# Nanobody substitutions at the surface of an SH3 protein

The target is ligand-binding protein SH3 from Enterobacteriaceae, possibly a single domain of it.

Target sequence: MKAVSYPLQTTVKVIRDYRSAYPDPLTIREGERAQISHCDLQWRGWIWVTLESGKAGWAPQQLFTPVSAHQGVCQQPYCAHELTVQTGEQLTVHQSLNGWYLAEKADGDLGWVPQEHVAPV

Starting nanobody, numbered sequentially rather than by an antibody scheme: DVQLVESGGGLVQPGGSLRLSCAASGFTISRSFMSWFRQAPGKEREFIGAIIPGGDTTYYADSEKGRFTISRDNSKNTLYLQMNSLRPEDTAVYYCAAGARPGFSNEDFYKYWGQGTLVTVSS

Predicted complex (target, then binder):
Amino acid sequence: MKAVSYPLQTTVKVIRDYRSAYPDPLTIREGERAQISHCDLQWRGWIWVTLESGKAGWAPQQLFTPVSAHQGVCQQPYCAHELTVQTGEQLTVHQSLNGWYLAEKADGDLGWVPQEHVAPV
Amino acid sequence: DVQLVESGGGLVQPGGSLRLSCAASGFTISRSFMSWFRQAPGKEREFIGAIIPGGDTTYYADSEKGRFTISRDNSKNTLYLQMNSLRPEDTAVYYCAAGARPGFSNEDFYKYWGQGTLVTVSS
């Protein structure tokens, strides 16, 4: 599956603060193998993956092709970086995936923000 | 049925230590993303930290780095919060939470919550 490009570079407004808890977010390269962990109470569409380096994080299930029950290959570059944003801030949306937007702040910071925390301008 | 029951709260002097427990049933904590939150009187619920499935890897809010430690005992299906160097501003009801989706610092992204246990830090 190709990365979905949104031809509309839609501006959204933050309607509720969001603070990232990730100091060192997971980065996965196209073709990189990862261990896929089963989590109890797991939300649909998200998997917990661990790279050979030991780095781990949430990743969209759609980005992985399974090679076994517990391993997959990532089909495109992915970074788990989350934006920290404040109510009233405007963001440019580039991608929508599993209830999150890949969005860009005015200063160029690019990362994920929950769709519930933003609204169309 | 998923249930979370916190215990171990009480009155403690400033500079003291306290260990909170969260007994889980209806799921396996070693295979779950679990977190601690707290809510001081008159304030919003605040993320403390989380522990990830399968290992001992933990994430902490910047404000709590270094004083609090999250751990679990898989044989007892119990999550712990070790709190050291307690201050009066740590007075709050402490909650454990489970069933997270990405954005684990956001209380709205957890399906299951305990009833909470009160910690009072006072002379």
């Amino acid at each position: 599956m190709k990365a979905v490009s949104y031809p509309l570079q839609t501006t959204v407004k933050v309607i509720r603060d969001y603070r990232s808890a990730y100091p060192d977010p997971l980065t996965i390269r196209e073709g990189e193998r990862a261990q896929i962990s089963h989590c109890d109470l797991q939300w649909r569409g998200w998997i917990w993956v661990t790279l050979e380096s030991g780095k781990a994080g949430w990743a969209p299930q759609q980005l992985f092709t399974p090679v076994s029950a517990h391993q997959g290959v990532c089909q495109q570059p992915y970074c788990a970086h989350e934006l920290t944003v404040q109510t009233g801030e405007q963001l440019t949306v580039h991608q929508s995936l599993n209830g999150w937007y890949l969005a860009e702040k005015a200063d160029g910071d690019l990362g994920w923000v929950p769709q519930e925390h933003v609204a169309p301008v | 049925d998923v249930q979370l029951v916190e215990s171990g709260g009480g009155l403690v002097q400033p500079g003291g230590s306290l260990r909170l427990s969260c007994a889980a049933s209806g799921f396996t904590i070693s295979r779950s993303f679990m977190s601690w939150f707290r809510q001081a009187p008159g304030k919003e619920r605040e993320f403390i930290g989380a522990i990830i499935p399968g290992g001992d890897t933990t994430y902490y809010a910047d404000s709590e780095k270094g004083r609090f430690t999250i751990s679990r005992d898989n044989s007892k299906n119990t999550l712990y919060l070790q709190m050291n160097s307690l201050r009066p501003e740590d007075t709050a009801v402490y909650y454990c939470a489970a069933g997270a989706r990405p954005g684990f610092s956001n209380e709205d992204f957890y399906k299951y919550w305990g009833q909470g246990t009160l910690v009072t830090v006072s002379s």

Every structure and binding outcome described here is computed, not measured.

## CDR3 and the target's aromatic surface

The first step combines R31→N and P102→F in the binder. R31, in CDR1, forms a salt bridge and a backbone hydrogen bond with target D40, while P102, in CDR3, nestles among target W46, W58 and W100. The pair is predicted to reduce affinity sharply, and the variant cannot be placed reliably on the target. Lost charge or crowding among the tryptophans could be responsible. The start remains the parent sequence, on which the next variant is built.

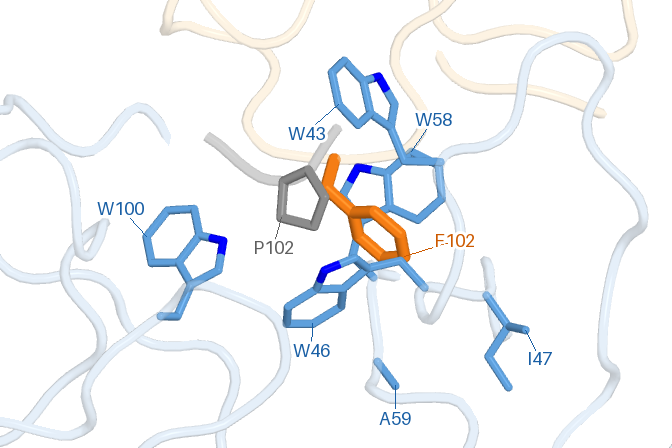
P102→F, overlaid on the earlier pose near target W46, W58 and W100, with the old side chain gray, the new one orange and target residues blue. Each close-up shows one of several predicted models, with close polar atoms joined by dashes; only those that persist from model to model count as bonds in the text.

Next come A100→P and G103→S. The binder's A100 backbone hydrogen-bonds to target W43, and G103 just grazes target Y18, E82 and W100. The modelled grip loosens greatly, again with no trustworthy pose. Proline removes a backbone NH and both substitutions restrict the loop, so either might disturb its shape.

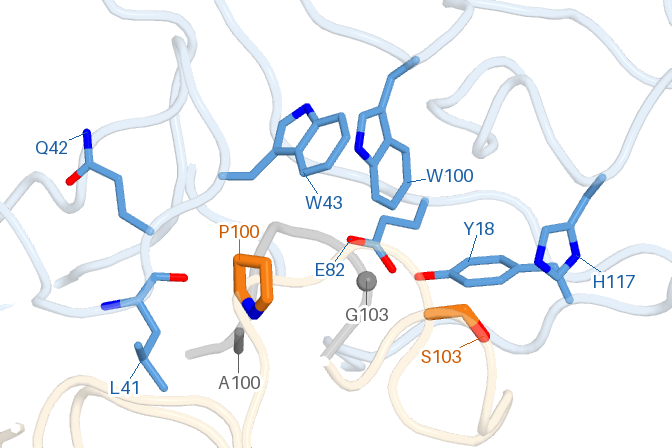
A100→P and G103→S, with target Y18, W43, E82 and W100.

Y112→F removes the hydroxyl from a CDR3 ring resting against target L41. The target is expected to be bound about as well as by the parent sequence. Phenylalanine keeps the L41 contact, suggesting that the hydroxyl adds little. Y112 stays.

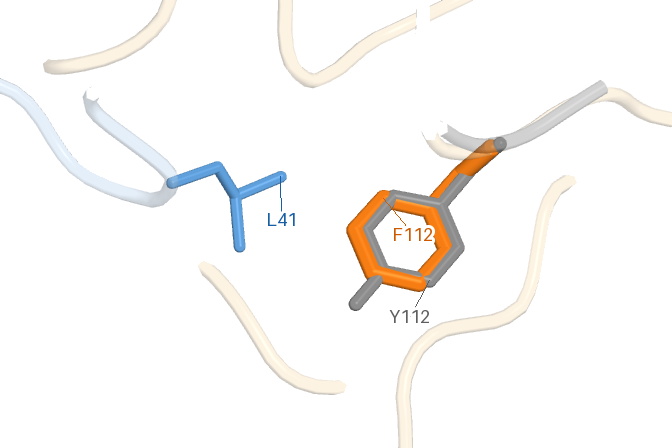
Y112→F beside target L41.

D108→E lengthens a CDR3 side chain that forms a salt bridge with target R16. With this substitution, the predicted complex is tighter. Glutamate keeps the bridge and also lies against target H117, hydrogen-bonding to it, while binder G103 gains a backbone hydrogen bond to target E82. The extra reach apparently outweighs an approach to the like-charged target E116. This variant becomes the parent sequence.

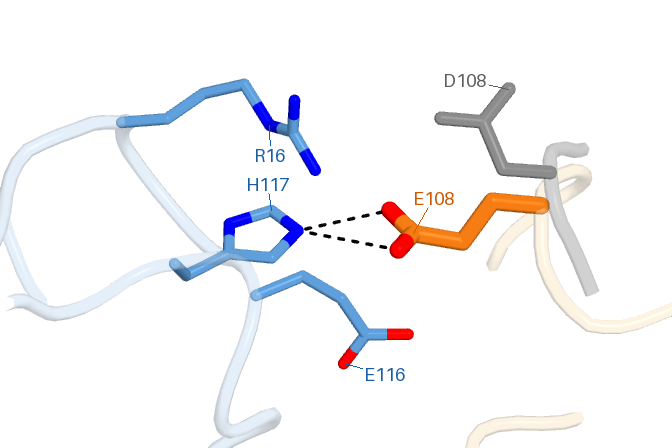
D108→E with target R16, E116 and H117.

## Around target C39, D40 and Y22

R31→H and P53→A come together. Binder R31 pairs with target D40 and hydrogen-bonds to the H38 backbone, while P53, in CDR2, touches target C39 and W48. The computed effect on affinity is detrimental. Histidine retains the backbone bond to D40 but loses the salt bridge and the H38 bond, and alanine reaches only C39. Either loss could explain the result.

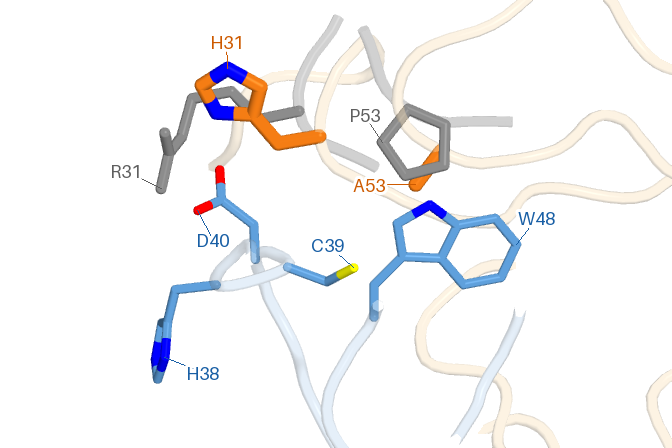
R31→H and P53→A with target H38, C39, D40 and W48.

F104→W enlarges the CDR3 ring that leans on target Y22. Compared with the parent sequence, it is predicted to preserve affinity. Tryptophan meets the same tyrosine, while binder F109 loses touch with target W100. The larger ring seems to offer no net advantage, and the parent sequence is unchanged.

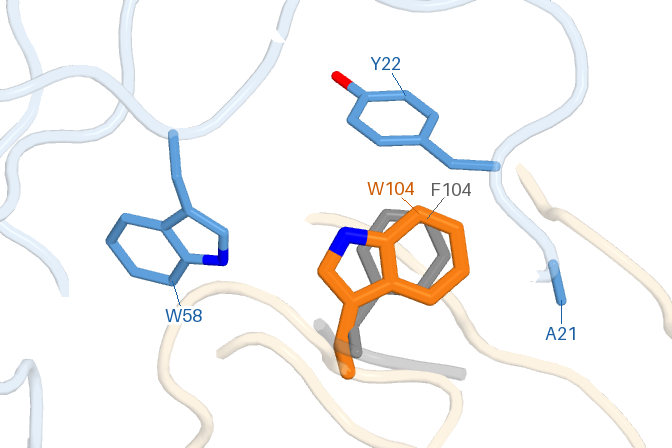
F104→W with target A21, Y22 and W58.

G54→F adds a side chain at a CDR2 position that has no persistent contact with the target. The predicted grip tightens substantially. The new ring lies across target S37, C39 and W48, probably burying strand surface that glycine leaves uncovered. F54 joins E108 in the parent sequence.

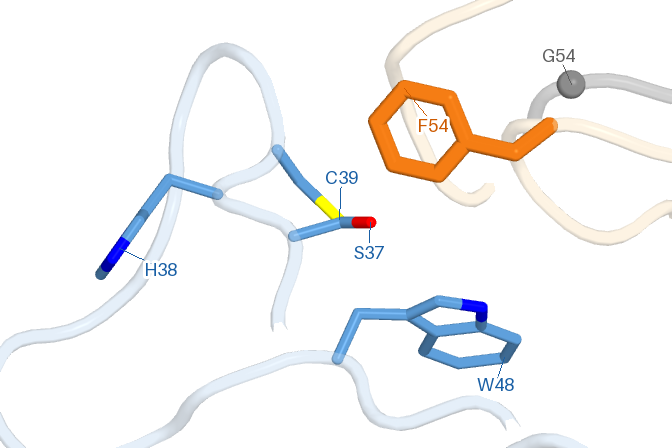
G54→F with target S37, H38, C39 and W48.

A100→Y puts a ring in CDR3 where alanine only brushes target W43 and W58. The target is expected to be bound less well than by the parent sequence. Tyrosine contacts target Q42 and W58, but binder K111 loses its hydrogen bond to the Q42 backbone. Accommodating the ring may cost the loop more than the new contacts return.

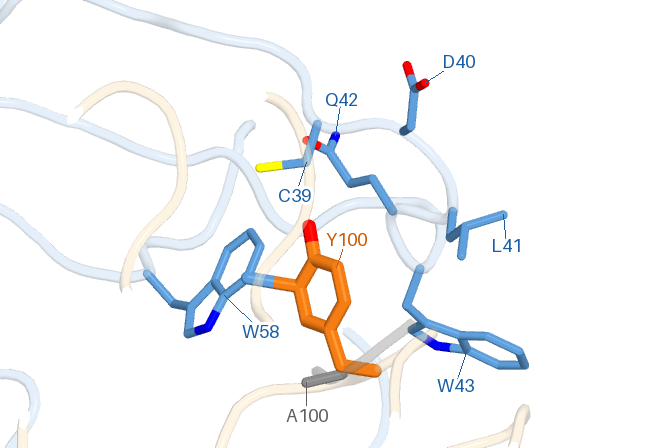
A100→Y with target Q42, W43 and W58.

In CDR1, F27→M is paired with T28→V. F27 rests on target D40 and L41, and the T28 backbone hydrogen-bonds to D40. When both are introduced, the modelled complex is weaker. Valine keeps the backbone bond, whereas methionine only skims D40 and L41, and the K111 bond again disappears. Losing the flat ring is a plausible cause, although this step cannot separate the substitutions.

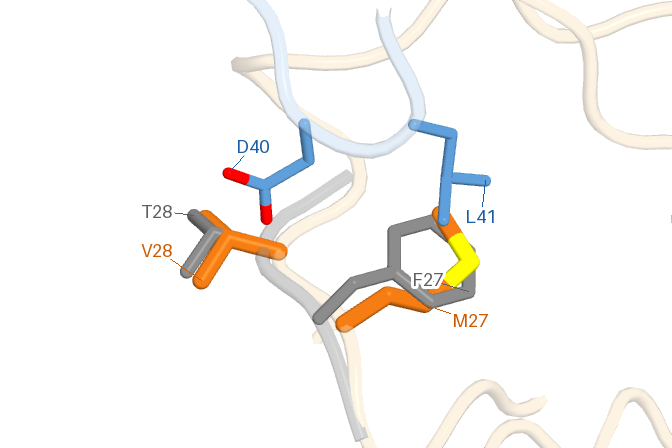
F27→M and T28→V with target D40 and L41.

## CDR3 near target W43, W100 and Y18

R101→Y replaces a binder arginine that lies against target W43 and forms a salt bridge with E116. The predicted effect on affinity is unfavorable. Tyrosine maintains contact with W43, but the bridge is gone, as is the K111 bond. Arginine probably suits this site because it offers both a surface for the tryptophan and a charge for the glutamate.

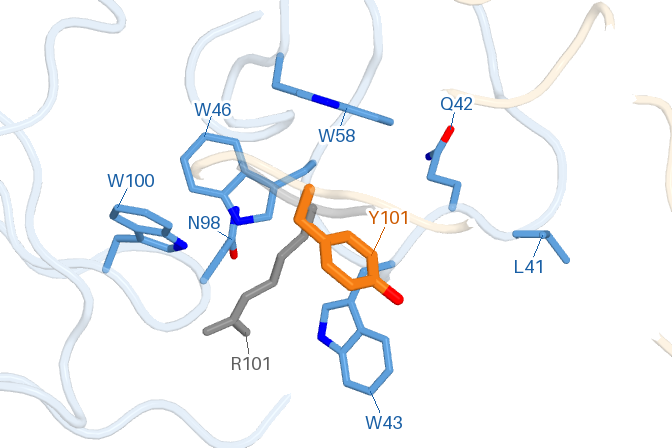
R101→Y with target Q42, W43, W46 and W100.

G103→I places a branched side chain where the binder's backbone hydrogen-bonds to target E82. Relative to the parent sequence, it is predicted to reduce affinity greatly. Isoleucine touches target Y18, E82 and W100, but the backbone bond to E82 is lost, along with the K111 bond. The added bulk likely pushes the loop out of its close fit.

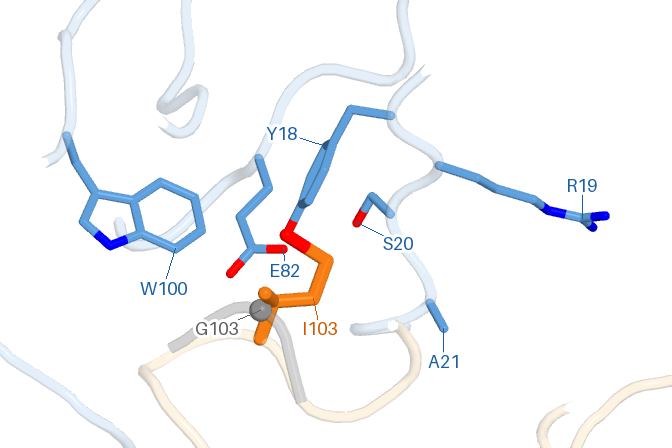
G103→I with target Y18, E82 and W100.

The next step combines F104→W with F109→M. Binder F104 now contacts target A21 and Y22, and F109 sits against target W100 and P114. The computed grip tightens. W104 retains Y22, M109 retains W100 and P114, and binder N106 gains hydrogen bonds to target Y18 and the R19 backbone. Because F104→W alone makes little difference in an earlier parent sequence, the flexible methionine may be what lets the loop settle, though the two could cooperate. Both are carried forward.

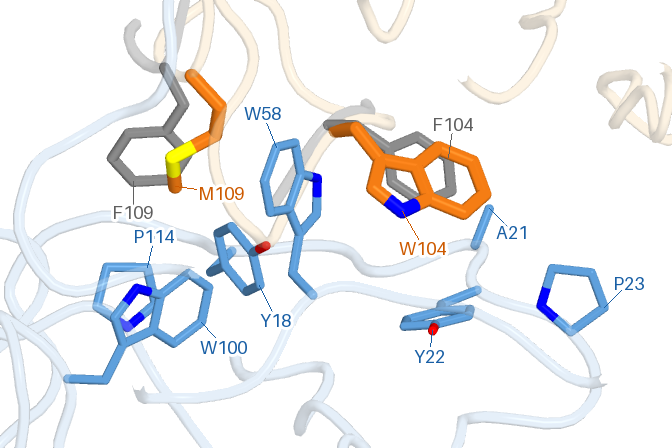
F104→W and F109→M with target Y18, A21, Y22, W100 and P114.

G103→S, now on its own, adds a small polar side chain at the glycine whose backbone bonds to target E82. The target is expected to be bound far worse than by the parent sequence. Serine hydrogen-bonds to target Y18 and E82 and touches W100, yet the original backbone bond disappears, as does the bond from binder N106 to Y18. Together with the isoleucine result, this suggests that the site needs glycine's small size or backbone freedom.

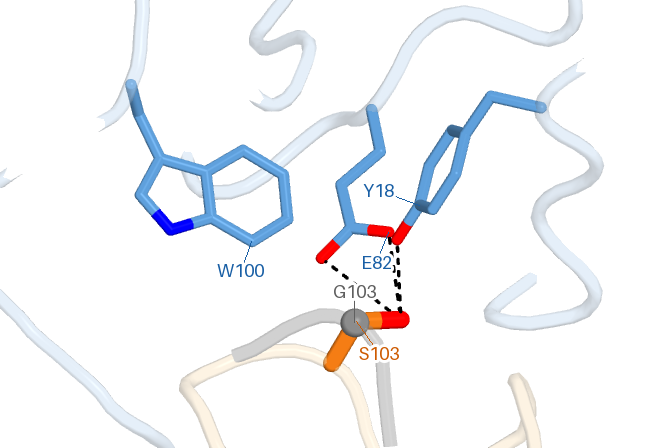
G103→S with target Y18, E82 and W100.

N106→M replaces the binder amide that lies against target Y18 and hydrogen-bonds to it and to the R19 backbone. With methionine, the predicted complex is much weaker. Contact with Y18 survives without the hydrogen bonds, while binder M109 parts from target W100 and binder V2 from target L41. The amide probably anchors the loop in a way that a nonpolar chain cannot.

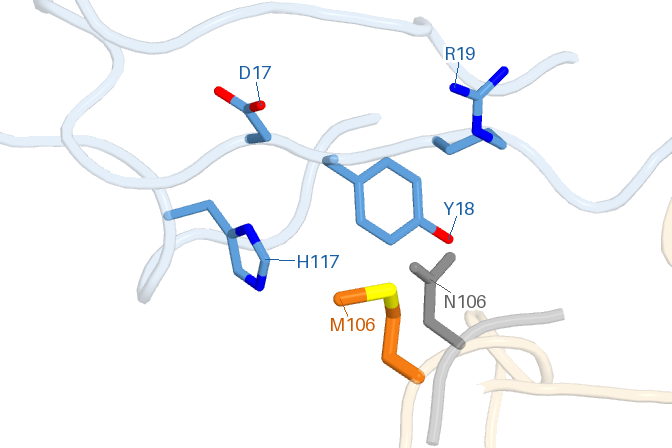
N106→M with target D17, Y18, R19 and H117.

## CDR2 beside target W48

I52→E introduces a charge where the binder meets target W48. No appreciable effect on affinity is expected. Glutamate still lies against W48, perhaps through its methylene groups, although binder Y59 loses contact with target P23. I52 stays.

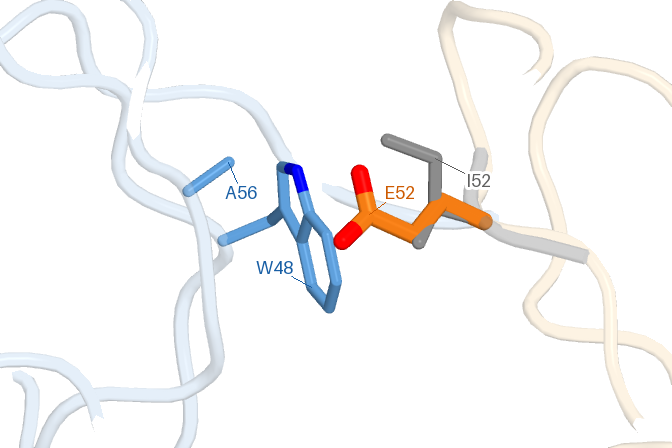
I52→E with target W48 and A56.

## The whole interface

The best design carries G54→F, F104→W, D108→E and F109→M. It is predicted to bind far better than the start, with a confidently modelled interface.

Final sequence: DVQLVESGGGLVQPGGSLRLSCAASGFTISRSFMSWFRQAPGKEREFIGAIIPFGDTTYYADSEKGRFTISRDNSKNTLYLQMNSLRPEDTAVYYCAAGARPGWSNEEMYKYWGQGTLVTVSS

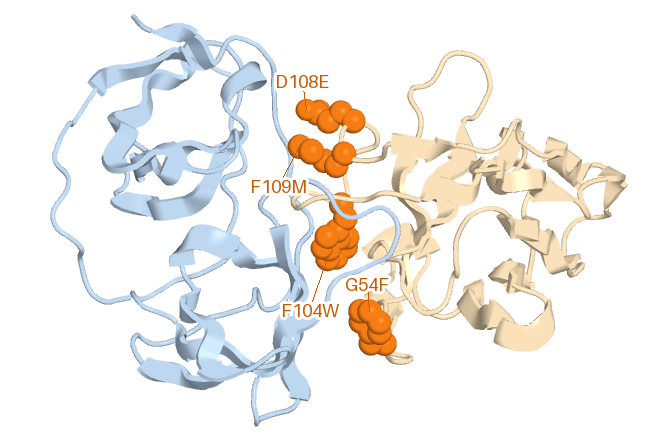
The final complex, with the target pale blue, the binder pale orange and side chains that differ from the start as orange spheres.

The predictions favor a binder that covers target S37, C39 and W48 with an aromatic ring at position 54. In CDR3, they favor arginine at 101 for target W43 and E116, glycine at 103 against E82, asparagine at 106 for Y18 and R19, and glutamate at 108 to reach both R16 and H117. Methionine at 109 is favored alongside tryptophan at 104. Binder F27, R31, P53 and P102 look worth keeping, though the evidence comes only from paired substitutions.

Binder position 52 tolerates glutamate, and 112 tolerates phenylalanine. The models argue against a bulky ring at 100, a side chain at 103, and giving up the polar interactions at 101 or 106, even when the replacement still touches the target.